Side-chain changes in a minibinder against a BON domain-containing protein

A phenylalanine on a helix, flanked by isoleucines and bordered by arginines, marks the site studied here on a BON domain-containing protein from a Gammaproteobacteria bacterium. All structures and outcomes below come from computation, not from experiment.

Target sequence: MSVKPNVTSLLLVLMFLSSCNSFKSVPTARTPGRIIDDGFIQRIAHRQIRRLEPKINAGNISVHSFNRTVLLTGQVENSALATLVESAIFKIRIVKHIHNEITESGPTSITVRAGDALVNTKVRSKLLITQNVNLNRFKVVTNNGVVFLMGLVPQDEANRAVEAVRTVFGVQKVVKILEYVD

Starting minibinder, 93 residues: QSELDRRFQDVLRYAREHGEILPEFIDDDDDDDDEEDEELYRDFKKTIYKYFEEVVADASEEERRRYRRELEEEMEKNDRRFERALERRRRRQ

This is the structural model for those sequences.
Amino acid sequence: MSVKPNVTSLLLVLMFLSSCNSFKSVPTARTPGRIIDDGFIQRIAHRQIRRLEPKINAGNISVHSFNRTVLLTGQVENSALATLVESAIFKIRIVKHIHNEITESGPTSITVRAGDALVNTKVRSKLLITQNVNLNRFKVVTNNGVVFLMGLVPQDEANRAVEAVRTVFGVQKVVKILEYVD
Amino acid sequence: QSELDRRFQDVLRYAREHGEILPEFIDDDDDDDDEEDEELYRDFKKTIYKYFEEVVADASEEERRRYRRELEEEMEKNDRRFERALERRRRRQ
């Protein structure tokens, strides 16, 4: 008895491959429409922040959007300026929620930013090898040793990811910016 | 077919909603950086048409042409909105 691929087996493989090709759009990840929203939010937000110059240094502010939830990180001279930035971003009608993590301090050094990039890489590598965690369901942002973990995930997966991130050398704090699908 | 039509209506909704946002910010400021706003608008259009092509990938050629014409009509409205906002800002400067 020889086993030959038949039309049913080929169709199942094609359906599976189509699911893999659509993996970026699964219900626990952002839909294509939400990815478009997030890209548009980030671009308009950067525009609006630049137009606040010279009151702020736009180069010291970062905008991260995930599922229309915005994370603001960076540094300003005083808290009134952080509020000004938040207000400008909230005018973007499709923004759902803002986490304002801008701090009142001087701009970060190149050394701090290099350290943040290294920590970010280590966190992503740790999550990649963590059992029952899909890195693609998370967005990892590191600023001044603080790791902000954004995502649209089941609560148990979120808990596993947070615990894994806490074990990474150089992580001072983990801030959860997560939406739970269960 | 209702699923294809539903997904296409999502494309139109995104085109309409996002097409109004940038012009509103242009109308509210006196910034003279038209090149930045023109680039943002071009990227917006490219992204919307890319999304459209994904939605209609398996549609018949007749369906695809019909839906594309509807999208083009919506994008023509967005083009006029954007150009009028730039013109109004230029007059203020």
């Amino acid at each position: 008895m020889s086993v030959k691929p038949n039309v049913t087996s080929l169709l199942l493989v094609l359906m599976f491959l189509s699911s893999c090709n659509s993996f970026k759009s699964v219900p626990t990840a952002r839909t294509p429409g939400r990815i478009i929203d997030d890209g548009f939010i980030q671009r308009i937000a950067h525009r609006q922040i630049r137009r606040l110059e010279p009151k702020i240094n736009a180069g010291n502010i970062s905008v991260h959007s995930f599922n229309r939830t915005v994370l603001l990180t960076g540094q300003v001279e005083n808290s009134a300026l952080a509020t000004l930035v938040e207000s400008a971003i909230f005018k973007i009608r499709i923004v759902k929620h803002i986490h304002n993590e801008i701090t009142e301090s001087g701009p970060t050094s190149i050394t701090v930013r290099a350290g943040d990039a290294l920590v970010n890489t280590k966190v992503r590598s740790k999550l990649l090898i963590t059992q029952n965690v899909n890195l693609n369901r998370f967005k990892v942002v590191t600023n001044n040793g603080v790791v902000f973990l954004m995502g649209l995930v089941p609560q148990d997966e979120a808990n596993r990811a947070v615990e894994a991130v806490r074990t990474v050398f150089g992580v001072q704090k983990v801030v959860k910016i997560l939406e739970y699908v269960d | 077919q209702s699923e294809l039509d539903r997904r296409f209506q999502d494309v139109l909704r995104y085109a309409r909603e996002h097409g109004e946002i940038l012009p509103e910010f242009i109308d509210d400021d006196d910034d003279d950086d038209d090149e930045e706003d023109e680039e943002l608008y071009r990227d917006f259009k490219k992204t919307i048409y890319k999304y459209f092509e994904e939605v209609v990938a398996d549609a018949s050629e007749e369906e695809r042409r019909r839906y594309r014409r509807e999208l083009e009509e919506e994008m023509e409205k967005n083009d006029r909105r954007f150009e009028r906002a730039l013109e109004r800002r230029r007059r203020r400067q």

The binder's first two helices cover the target's Ile36, Phe40 and Ile44, while the acidic loop between them faces target Arg47 and Arg51. Each round alters the best design so far.

Round 1 combines Glu17Asp/Ile26Leu/Leu40Tyr. The first two positions, in helix 1, graze target Arg93 and Arg47 respectively, and Leu40 in helix 2 rests against target Arg43 and Arg47. Predicted affinity falls sharply, and no reliable complex emerges. Tyrosine may fit poorly between the arginines, though its effect is not isolated.

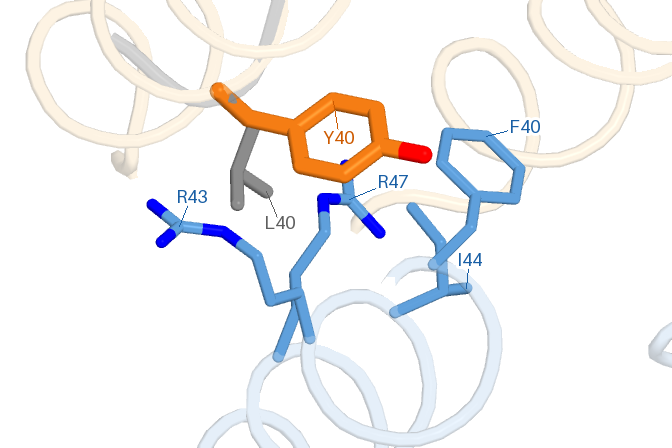
Leu40Tyr near target Phe40, Arg43, Ile44 and Arg47, with the old side chain gray, the new one orange and target residues blue. Each close-up shows one of several predicted models, with close polar atoms joined by dashes; only those that persist from model to model count as bonds in the text.

Round 2 tries His18Asn/Asp31Thr/Phe82Val. His18 in helix 1 hydrogen-bonds to target Asp37 and touches Phe40 and Ile94, the loop's Asp31 pairs with target Arg51, and Phe82 in helix 3 has no lasting contact. The variant is predicted to bind far worse. Its placement is uncertain, but losing both a ring and a charge could explain the decline.

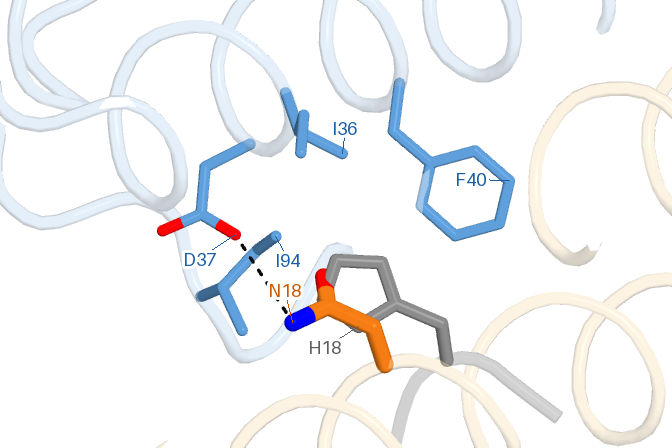
His18Asn beside target Ile36, Asp37, Phe40 and Ile94.

In round 3, His18Trp/Phe25Glu/Asp33Ala replaces the same histidine, a helix 1 phenylalanine lying against target Ile44, Gln48, Lys91 and Ile92, and a loop aspartate skimming target Arg51. Predicted affinity decreases greatly. Trp18 keeps the bond to target Asp37, but Glu25 reaches only target Ile44 and Gln48, and the shifted binder loses its loop salt bridges to Arg51. A carboxylate probably suits this largely nonpolar patch poorly.

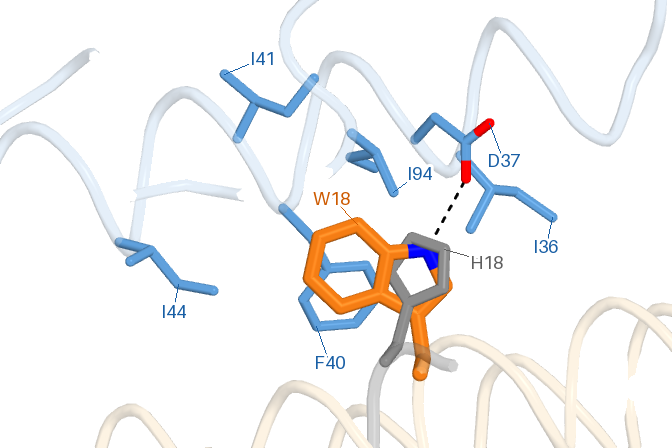
His18Trp among target Asp37, Phe40, Ile41, Ile44 and Ile94.

Round 4 makes Glu20Pro/Ile21Val/Leu22Glu in helix 1. Glu20 pairs with target Arg93, Ile21 meets target Phe40 and Ile94, and Leu22 meets target Ile44 and Arg47. Much weaker binding is predicted, with no dependable arrangement. Proline may distort the helix while the other changes remove hydrophobic surface.

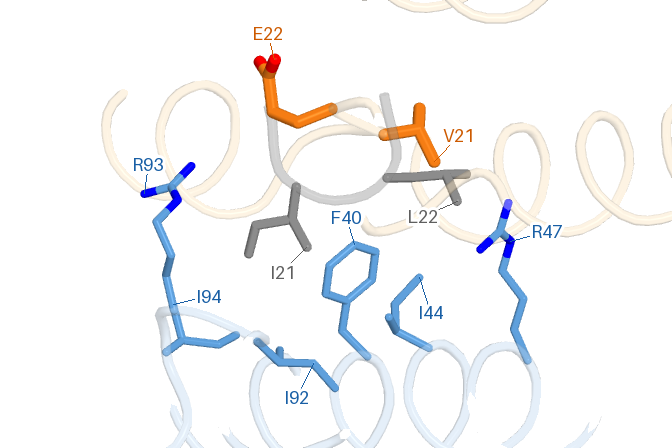
Ile21Val/Leu22Glu facing target Phe40, Ile44, Arg47 and Ile94.

Round 5, Glu20Trp/Asp31Gln/Leu40Trp, alters the partners of target Arg93 and Arg51 and the leucine between target Arg43 and Arg47. The design is predicted to bind far worse. Trp40 lies against target Arg43 and Ile44, Trp20 finds no stable partner, and Gln31 touches target Arg51 without a charge. The lost salt bridges are a plausible cause.

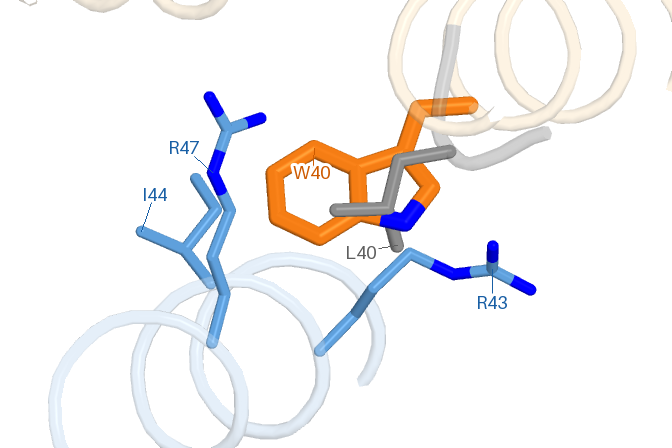
Leu40Trp with target Arg43, Ile44 and Arg47.

Round 6 introduces Asp29Glu/Asp31Asn/Leu40Val. Both aspartates pair with target Arg51, and Asp29, like Leu40, also contacts target Arg47. Predicted affinity drops steeply, leaving the new contacts unresolved. The arginines may need the loop's original charge and reach.

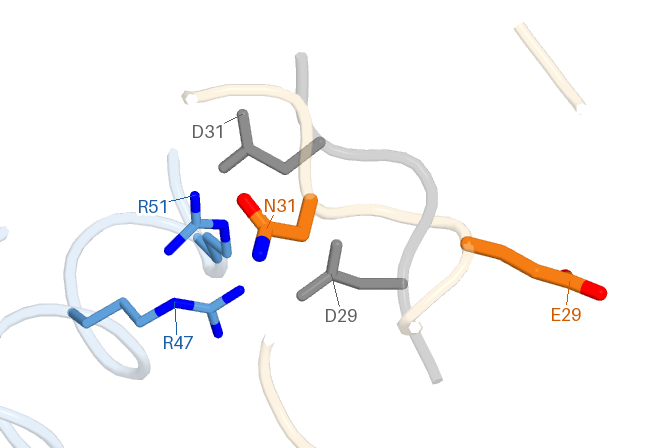
Asp29Glu/Asp31Asn opposite target Arg47 and Arg51.

Round 7 tests Glu20Asp/Leu40Phe/Phe44Met, changing two arginine partners and the helix 2 ring that meets target Phe40. Binding is predicted to be much poorer. The binder moves, both new helix 2 residues touch target Phe40, Asp20 scarcely reaches target Arg93, and Asp31 loses its salt bridge. Extra bulk at binder position 40 may contribute to the displacement.

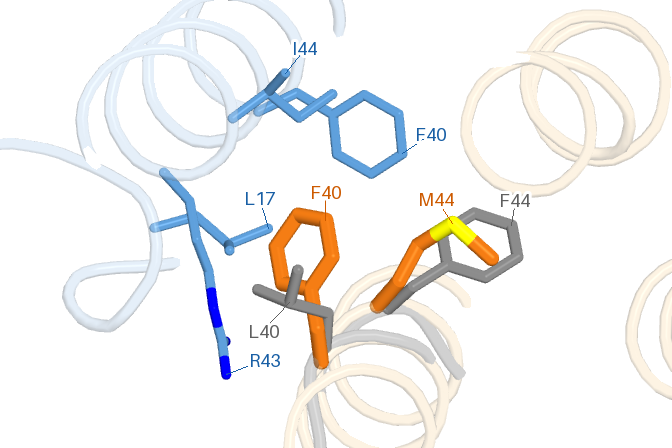
Leu40Phe/Phe44Met near target Phe40, Arg43 and Ile44.

Round 8 applies Glu17Asp/Glu20Asp/Leu22Trp, shortening two acids near target Arg93 and enlarging the leucine against target Ile44 and Arg47. A large decrease in predicted affinity follows, so the starting design remains the best so far. Without a trustworthy complex, crowding by tryptophan is only a conjecture.

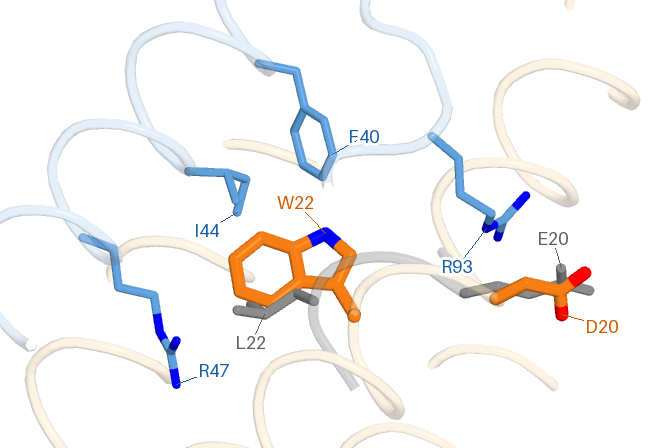
Glu20Asp/Leu22Trp alongside target Phe40, Ile44, Arg47 and Arg93.

Round 9 places Tyr41Trp/Asp43Glu/Thr47Phe in helix 2. Tyr41 has no regular partner, Asp43 forms a salt bridge with target Arg43, and Thr47 touches target Ile36. This design is predicted to bind better, and all three changes are carried forward. Phe47 spreads over target Pro32, Gly33 and Ile36, whereas Trp41 and Glu43 make little or no contact. The binder shifts, gaining a hydrogen bond from Tyr14 to target Asp37 and losing the Asp31 salt bridge. Broader nonpolar coverage may explain the gain, although no change is tested alone.

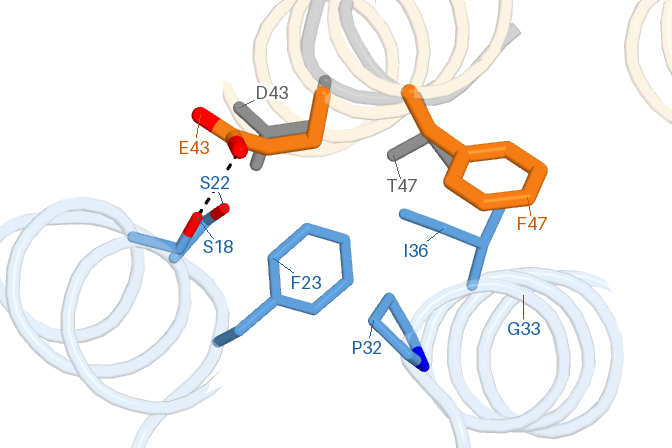
Asp43Glu/Thr47Phe with target Pro32, Gly33 and Ile36.

Round 10 brings Phe25Lys/Ile26Tyr/Asp32Ala. Phe25 now leans on target Ile44 and Gln48, Ile26 brushes target Arg47 and Arg51, and the loop's Asp32 pairs with target Arg43 and Arg50. Predicted affinity is far lower, and no clear binding mode appears. Lysine plausibly sacrifices packing while bringing positive charge to a basic surface.

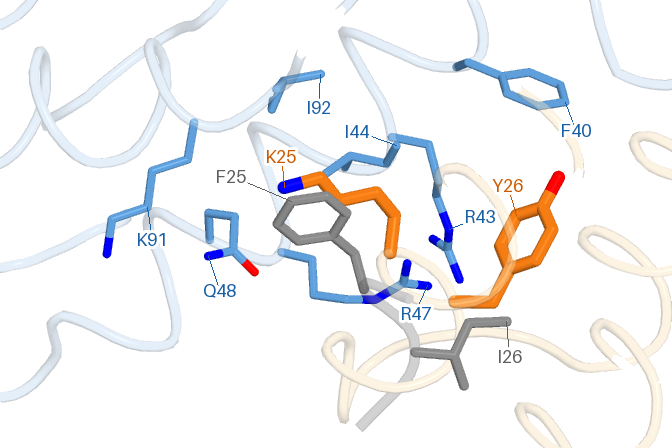
Phe25Lys/Ile26Tyr near target Ile44, Arg47, Gln48, Lys91 and Ile92.

Round 11 makes His18Trp/Asp27Gln/Glu36Trp. His18 still bonds to target Asp37, Asp27 in helix 1 has no persistent contact, and Glu36 in helix 2 pairs with target Arg43. The variant is predicted to bind much worse and cannot be placed reliably. Histidine may fit best at position 18, though the removal of two acids could also matter.

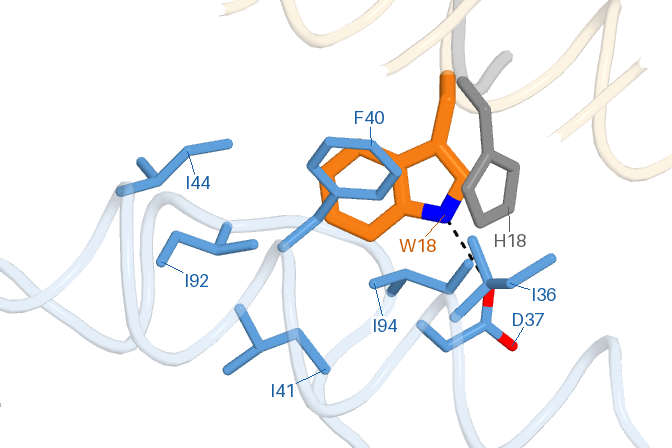
His18Trp surrounded by target Ile36, Asp37, Phe40 and Ile94.

In round 12, Glu20Tyr/Asp30Tyr/Phe44His replaces a partner of target Arg93, an unengaged loop aspartate and the ring against target Phe40. Predicted affinity decreases sharply. No convincing complex is available to show which change is responsible.

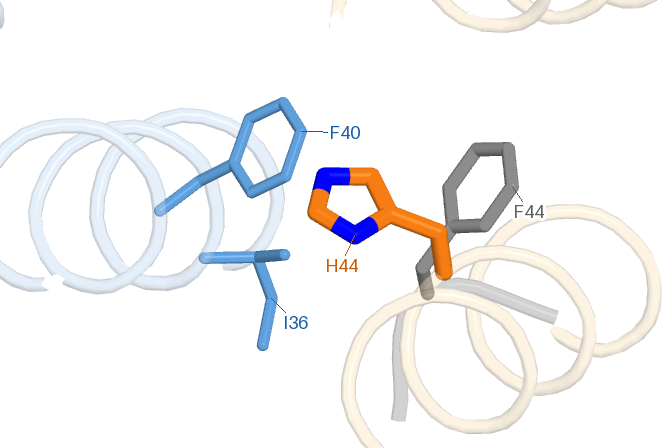
Phe44His next to target Ile36 and Phe40.

Round 13 combines Tyr14His/Asp32Val/Phe44His. Tyr14 in helix 1 hydrogen-bonds to target Asp37 and the Gly33 backbone, Asp32 pairs with target Arg43 and Arg50, and Phe44 meets target Phe40. Predicted affinity increases greatly, making this the best design so far. His14 keeps both bonds and also nestles against target Gly33, Ile36 and Asp37. His44 retains target Phe40 and hydrogen-bonds to Arg43, while Val32 leaves the interface. As the binder resettles, its Arg7 and Asp10 engage the target from Thr31 to Gly33, and Glu20 loses its salt bridge. Compact polar rings may allow a closer fit, but Phe44His also appears in round 12, so it does not ensure a gain.

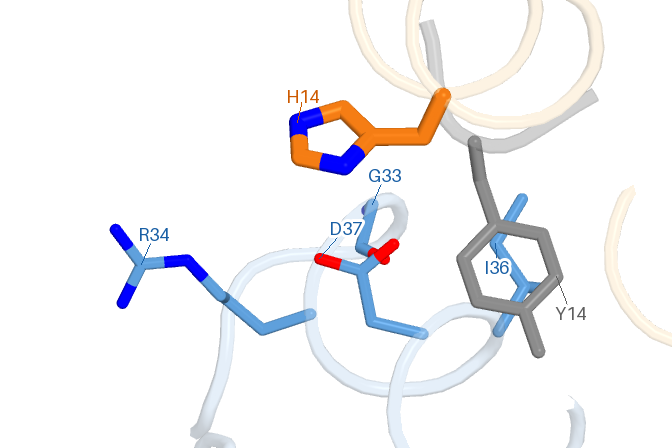
Tyr14His beside target Gly33, Arg34, Ile36 and Asp37.

Round 14 tries Ile21Arg/Asp31Met/Glu36Asp. Ile21 sits against target Phe40, Arg93 and Ile94, Asp31 again pairs with target Arg51, and Glu36 bridges target Arg50 and Arg51. Far weaker binding is predicted, without a settled geometry. Charge repulsion near target Arg93 and poorer pairing with Arg51 are possible reasons.

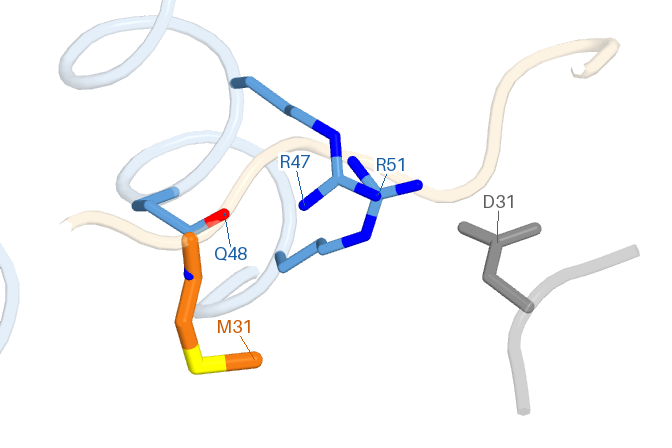
Asp31Met opposite target Arg47, Gln48 and Arg51.

Round 15 introduces Ile21Gln/Phe25Trp/Glu43Asp. Besides the same isoleucine, it alters the ring against target Ile44, Gln48, Lys91 and Ile92, and an acid just reaching target Arg43. The design is predicted to bind far worse. Its contacts are uncertain, but added polarity and bulk may disrupt the hydrophobic face of helix 1.

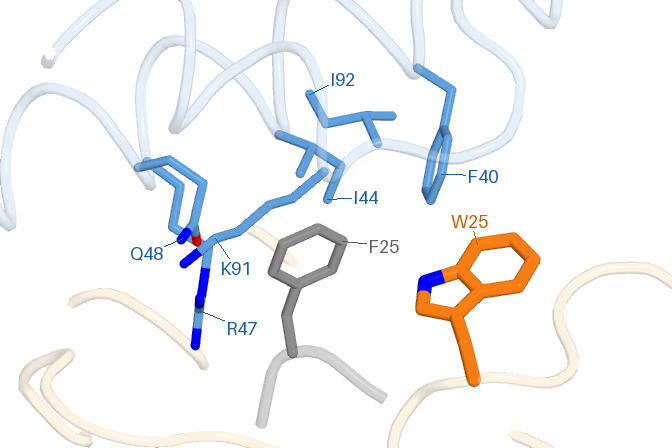
Phe25Trp among target Ile44, Gln48, Lys91 and Ile92.

The best design overall comes from round 13 and carries Tyr14His/Asp32Val/Tyr41Trp/Asp43Glu/Phe44His/Thr47Phe. Its interface is modelled with confidence, and it is predicted to bind far better than the start.

Final sequence: QSELDRRFQDVLRHAREHGEILPEFIDDDDDVDDEEDEELWREHKKFIYKYFEEVVADASEEERRRYRRELEEEMEKNDRRFERALERRRRRQ

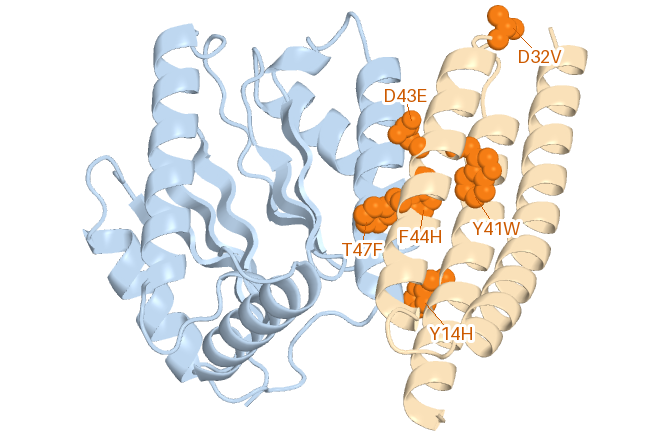
The final complex, with the target pale blue, the binder pale orange and side chains that differ from the start as orange spheres.

The predictions favor a hydrophobic center with polar edges, although grouped changes leave individual preferences tentative. Binder Ile21, Leu22 and Phe25 supply nonpolar cover for target Phe40, Ile44, Ile92 and Ile94, and aromatic rings at binder positions 47 and 51 cover target Ile35 and Ile36. Histidines at 14, 18 and 44 combine packing with hydrogen bonds to target Asp37 or Arg43. Acids at binder positions 29, 31, 36 and 37 complement target Arg47, Arg50 and Arg51, as Glu17 and Glu24 do target Arg93. The predictions disfavor designs that put charge or extra bulk into the hydrophobic face of helix 1, neutralize binder Asp31, or replace binder His18 or Leu40 with either larger or smaller side chains.